Side-chain swaps in a minibinder for an SprT-like protease

Target, an SprT-like protease or one domain of it: MNLIRAERLARSLMWEYGLIPNGWDFAWNRQVGVFGLCHYERYTIYLSKVLTPQLTVAQTENIIRHEIAHALVGPSHGHDEVWRHQARLIGCTGNTTEAYKAVVKPKWQAKCPVGNHLVGRPRHRRVLKNSPVCSKHRRPVTWASLIGE

Starting minibinder, 71 residues: MKFSKKQIEYIIALYFLKKKGKRLAKLYKAGKFTEKDEKELRSVKKRQRKVKRKLRKEGLLPIANFIVSIQ

The site centered on a target loop running from I20 through P21, N22 and G23 to W24. Around it lay the target's helical W15, E41 and R42 and its strand residues D25 and Y43. The binder met this surface with its first two helices and the loop between them. Every structure here was computed, and every effect rests on a prediction model's rating of the interface, not on measurement. Each design was made from, and compared with, the best so far, called the baseline.

Design 1. K29M/L41I changed the binder's K29, in helix 1, which grazed target E16, and L41, in helix 2, which lay against target W15 and I20. The design scored far below the baseline. It could not be placed reliably on the target. Isoleucine branches closer to the backbone than leucine and may have fitted this hydrophobic patch poorly, but neither swap was tested alone.

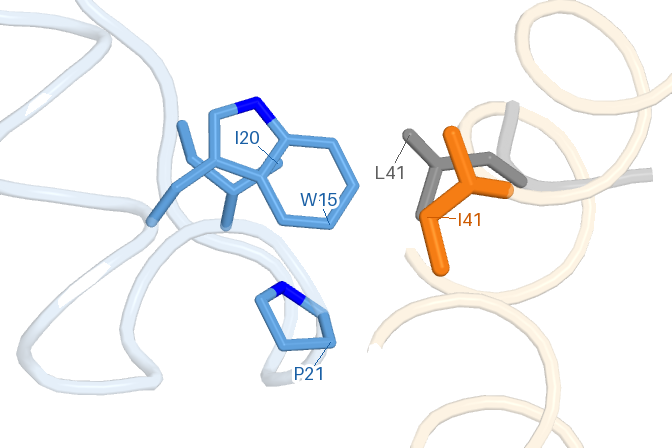
L41I overlaid on the baseline pose, with the old side chain in gray, the new one in orange, and target W15, I20 and P21 in blue. Only one of the repeated predictions is pictured each time, with dashes for its possible hydrogen bonds; the text counts only contacts that most of the models share.

Design 2. R42K/R56T replaced two arginines in binder helix 2: R42 had no lasting target contact, and R56 hydrogen-bonded to target Y43. Predicted affinity increased, and both swaps were carried forward. K42 stayed clear of the target and T56 only brushed Y43, so the contacts did not explain the gain.

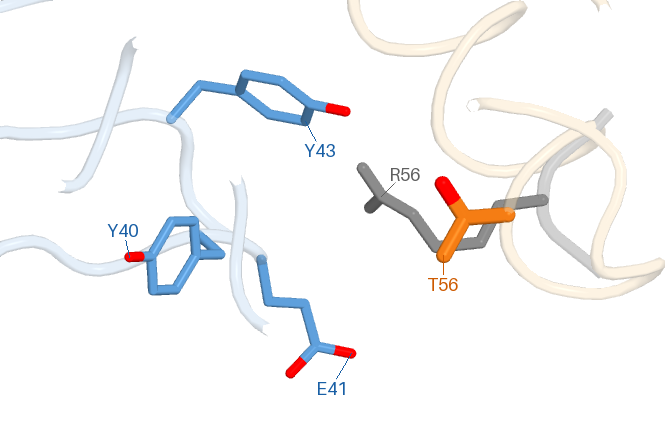
R56T beside target Y40, E41 and Y43.

Design 3. L41H put histidine in place of the binder leucine resting on target W15. The swap was computed to be strongly unfavorable, and no dependable binding mode emerged. A polar, rigid imidazole was probably a poor substitute for an aliphatic side chain against the indole ring.

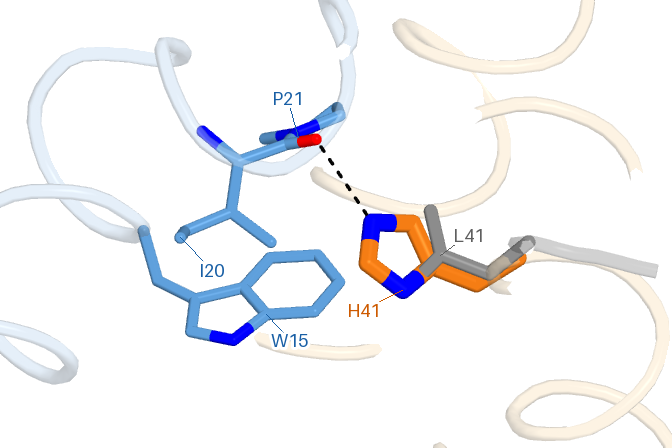
L41H with target W15, I20 and P21.

Design 4. F33L/K45R altered the binder's loop residue F33, which touched target W15, and K45 in helix 2, which lay on target G23 and formed a salt bridge with D25. The design was predicted to bind worse. R45 kept those contacts and added others, including hydrogen bonds to the target backbone at I20 and W24, while L33 scarcely reached W15. The lost aromatic packing may have outweighed the new bonds, although arginine could have carried its own cost.

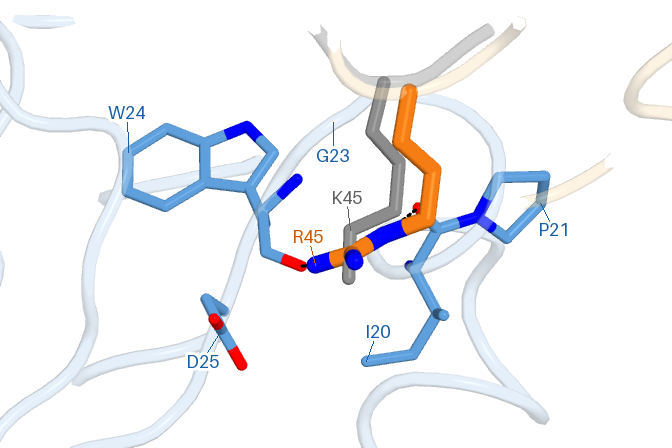
K45R with target I20, P21, G23, W24 and D25.

Design 5. R49S/K52Y replaced two helix 2 residues that leaned on target Y43. Binder R49 also paired with target D25 and hydrogen-bonded to the G23 backbone, while K52 bonded to the N22 backbone. Predicted affinity decreased sharply, leaving the binder's position uncertain. Serine was probably too short to replace arginine's contacts, though the bulky tyrosine may have contributed.

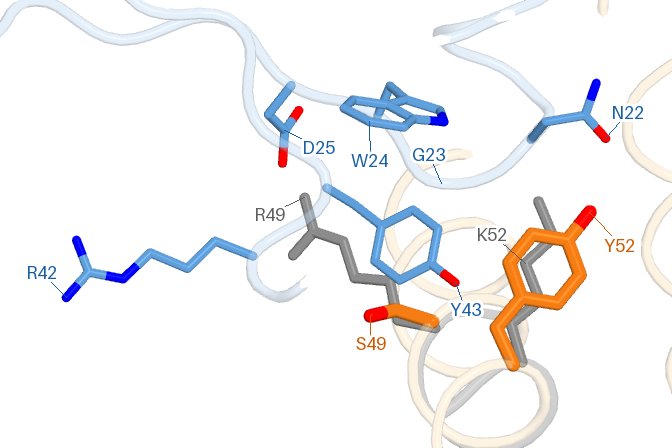
R49S/K52Y overlaid on the baseline pose, near target N22, G23, D25 and Y43.

Design 6. K45Q exchanged the binder lysine that contacted target G23 and D25 for a neutral amide. This design scored above the baseline and replaced it. Q45 gave up the salt bridge, stayed against G23 and hydrogen-bonded to the target backbone at I20 and W24; binder K18 also gained a bond to target N22. The new bonds may have helped, or the benefit may have come from removing a charge that was costly to desolvate beside the loop.

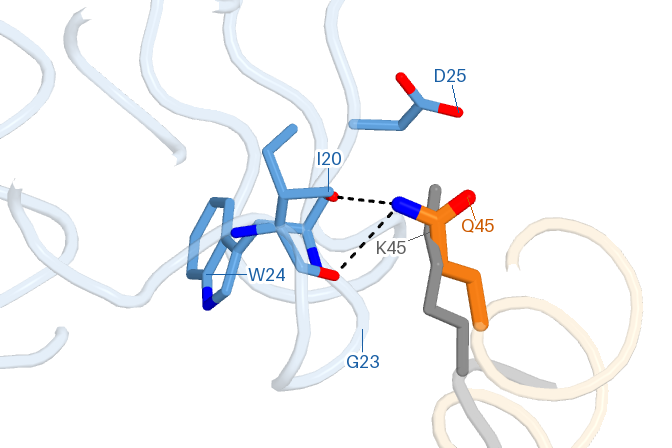
K45Q with target I20, G23, W24 and D25.

Design 7. Q45A removed the binder amide that bonded to target I20 and W24. Predicted affinity was essentially unchanged, and Q45 was retained. A45 kept only the contact with target G23. The two hydrogen bonds thus seemed to add little net value, suggesting that losing lysine had mattered more than gaining glutamine.

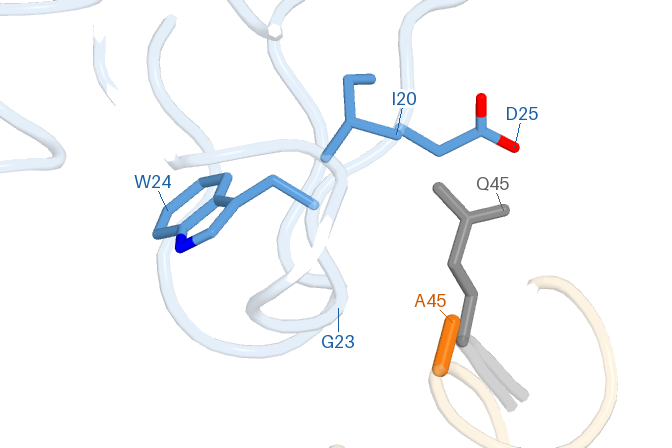
Q45A with target I20, G23, W24 and D25.

Design 8. R53Y replaced a helix 2 arginine that lightly touched target E41. The design scored about level with the baseline and was not kept. Y53 made no persistent target contact, as might be expected of a tolerant position at the rim.

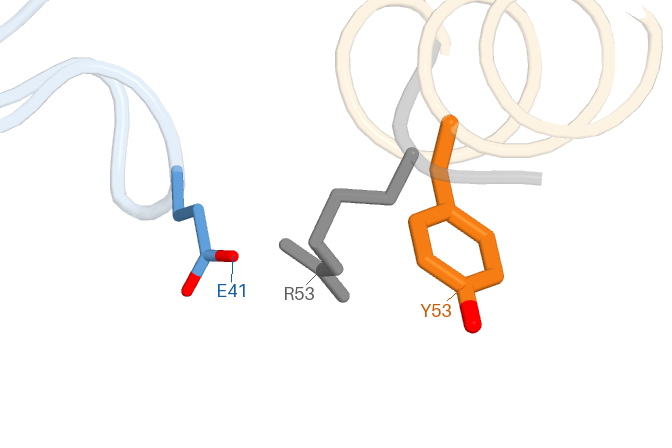
R53Y beside target E41.

Design 9. Q45A/Q48F changed two helix 2 glutamines: Q45 bonded to target I20 and W24, while Q48 bonded to the target backbone at P21 and rested on N22. The pair was computed to be highly unfavorable. A45 touched target G23, and F48 covered N22 and G23 without a hydrogen bond. Binder K18 lost its bond to N22, and R49 its packing against G23. Since Q45A alone had been neutral, Q48F was the likely cause, perhaps because it covered polar backbone without offering it a partner.

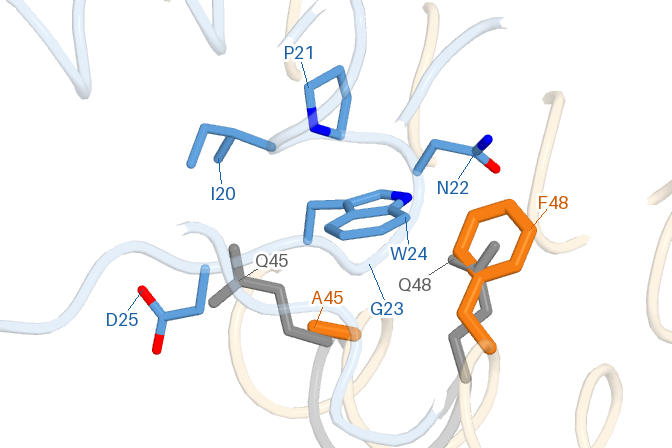
Q45A/Q48F along target residues I20 to D25.

Design 10. Y28A/Q45A truncated the helix 1 tyrosine lying on target W15, together with the glutamine bonded to the target loop. The design was predicted to bind far worse, and its complex was poorly defined. Given the tolerance for Q45A, losing the aromatic ring against W15 was the probable reason.

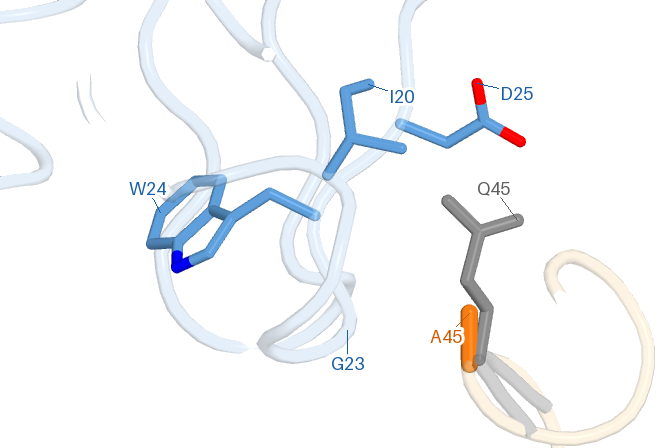
Q45A overlaid on the baseline pose, with target I20, G23, W24 and D25.

Design 11. D37N/K52M neutralized two charges in helix 2. Binder D37 had no stable target contact, whereas K52 bonded to the backbone of target N22 and lay along Y43. Predicted affinity increased, making this the new baseline. N37 remained off the interface, and M52 lost the hydrogen bond but stayed on Y43. Binder A25 now met target W15, and Q48 added packing and a backbone hydrogen bond at target G23. Methionine plausibly suited the aromatic surface better and let the binder settle closer, though D37N may have shared the credit.

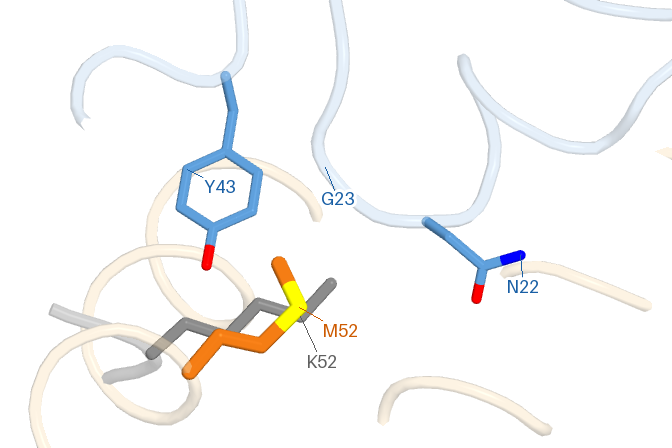
K52M with target N22, G23 and Y43.

Design 12. A25T/Q48G enlarged the helix 1 alanine tucked against target W15 and P21 and removed the side chain bonded to the target backbone at P21 and G23. The result scored far below the baseline, with no trustworthy placement. Crowding by threonine, the lost bonds and glycine's tendency to loosen a helix were all possible causes.

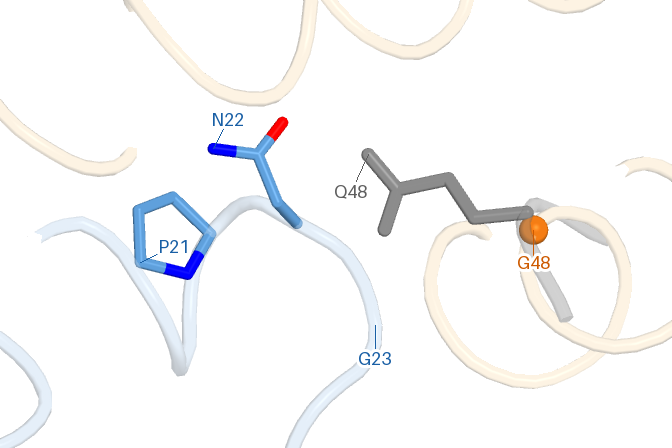
Q48G overlaid on the baseline pose, with target P21, N22 and G23.

Design 13. A25V/R49G changed the same alanine, next to target W15 and P21, and the arginine that bonded to the backbone of target G23 and lay across Y43. Predicted affinity decreased steeply, and the binder found no clear orientation. Valine may have been too large, while glycine could supply none of arginine's side-chain contacts; the effects could not be separated.

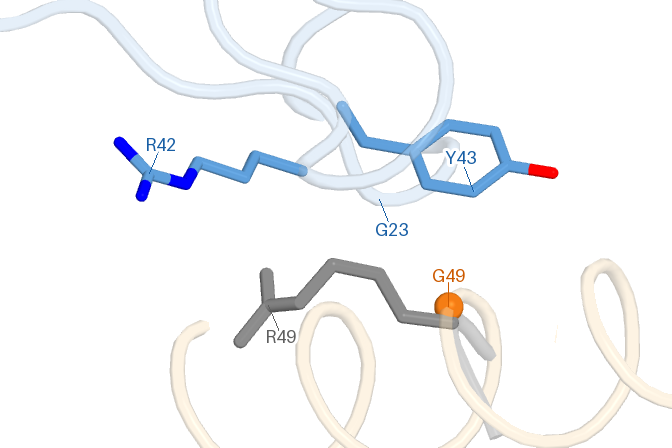
R49G overlaid on the baseline pose, with target G23, R42 and Y43.

Design 14. Y28V/Q45F replaced the binder tyrosine on target W15 and the glutamine bonded to target I20 and W24. These swaps were computed to be very unfavorable. No reliable complex was available to inspect, but valine would be expected to cover less of W15, and phenylalanine might have crowded the target loop.

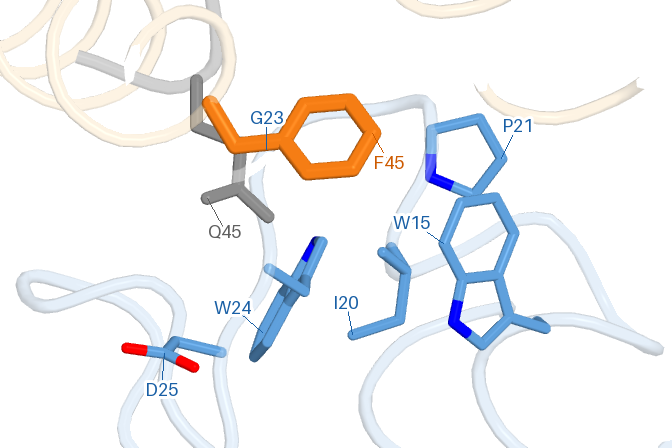
Q45F with target W15, I20, P21, G23, W24 and D25.

Design 15. Y28W/R53H changed binder Y28, on target W15, and R53, which in this baseline hydrogen-bonded to the backbone of target E41. The design was predicted to bind about equally well, so the baseline stood. W28 touched target S12 as well as W15, and H53 kept the E41 bond while contacting target Y43. Another aromatic ring apparently served at position 28, although the extra contacts brought no evident gain.

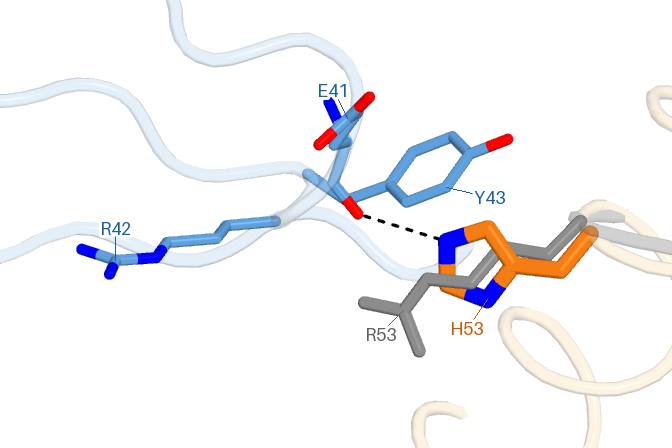
R53H with target E41, R42 and Y43.

Design 16. L61R introduced a charge in binder helix 3, where leucine only skimmed target Y43. It scored far below the baseline and yielded no convincing complex. So slight a contact did not explain the loss; L61 may instead have supported the packing of the binder's own helices.

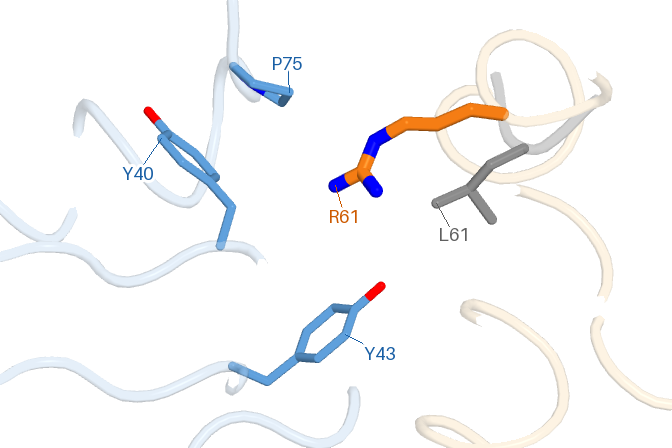
L61R with target Y40, Y43 and P75.

Design 17. K29F replaced a helix 1 lysine that had no consistent target contact in this baseline. The swap was computed to be roughly neutral and was not adopted. F29 reached target W15, but binder A25, Y28, F33 and L41 already surrounded that ring, perhaps leaving little to gain.

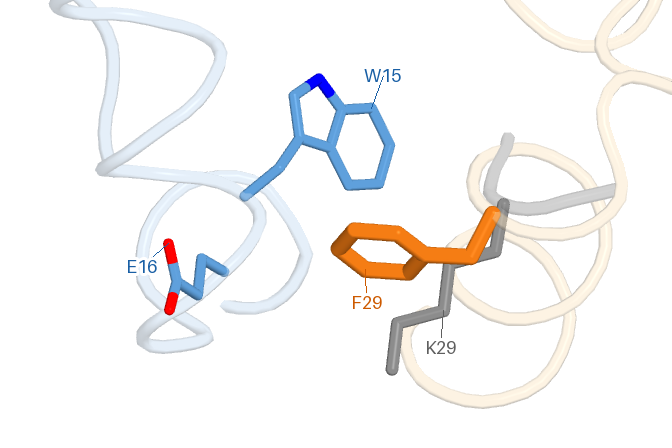
K29F beside target W15 and E16.

Design 18. Y28Q/Q45N put an amide in place of the binder ring on target W15 and shortened the glutamine bonded to target I20 and W24. Predicted affinity decreased greatly, and the binding geometry was unresolved. Because position 45 had accepted even alanine, the missing ring was the likelier cause, although asparagine's low helix propensity could have added to it.

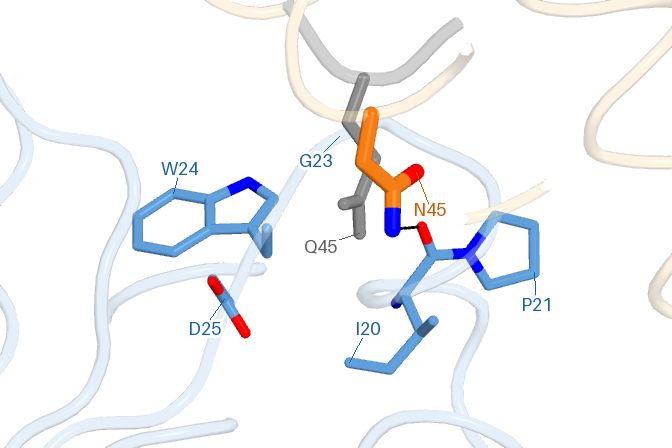
Q45N with target I20, P21, G23, W24 and D25.

Design 19. A25V/R53H altered the binder alanine against target W15 and P21 and the arginine bonded to target E41. The design was predicted to bind much worse and lacked a well-defined placement. R53H had been tolerated alongside Y28W, which pointed to A25V: a branched side chain probably did not fit where the methyl group had sat.

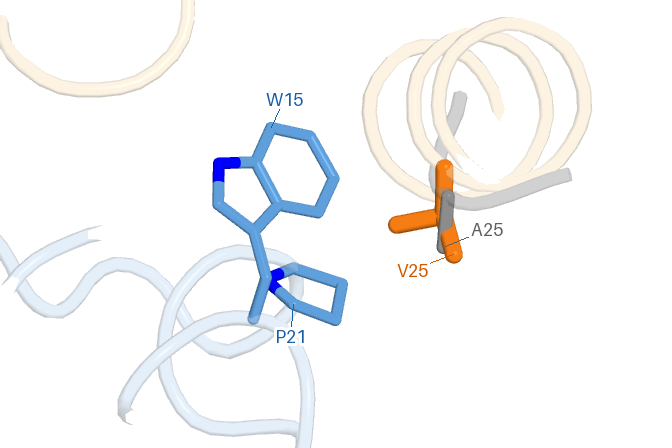
A25V with target W15 and P21.

The best overall was design 11, which carried D37N/R42K/K45Q/K52M/R56T. It scored far above the starting binder, and its interface was predicted with confidence.

Final sequence: MKFSKKQIEYIIALYFLKKKGKRLAKLYKAGKFTEKNEKELKSVQKRQRKVMRKLTKEGLLPIANFIVSIQ

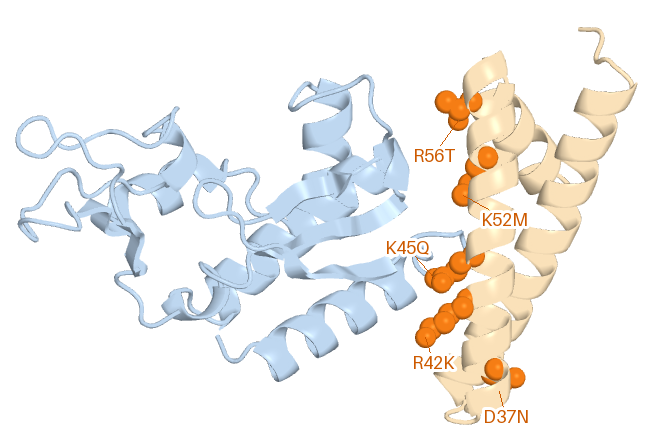
The final complex, with the target in pale blue, the binder in pale orange and the side chains that differ from the start as orange spheres.

The predictions favored a hydrophobic cradle around target W15, extending to I20 and P21. On the binder this meant a small alanine at 25, an aromatic ring at 28 (tyrosine or tryptophan), leucine at 41 and probably phenylalanine at 33. Along the backbone of the target loop they favored long hydrogen-bond donors, binder Q48 and R49, with an uncharged glutamine or alanine at 45. Binder R49 and M52 covered target Y43, while position 53, near target E41, was permissive.

The predictions argued against histidine at binder position 41 and arginine at 61. On the less direct evidence of paired swaps, they also disfavored branching at 25, loss of the ring at 28, bulky residues at 45, and removal of the donors at 48 or 49. Extra contacts alone did not ensure higher predicted affinity; each gain accompanied the replacement of a long, positively charged interface residue, at 45, 52 or 56, by a neutral one.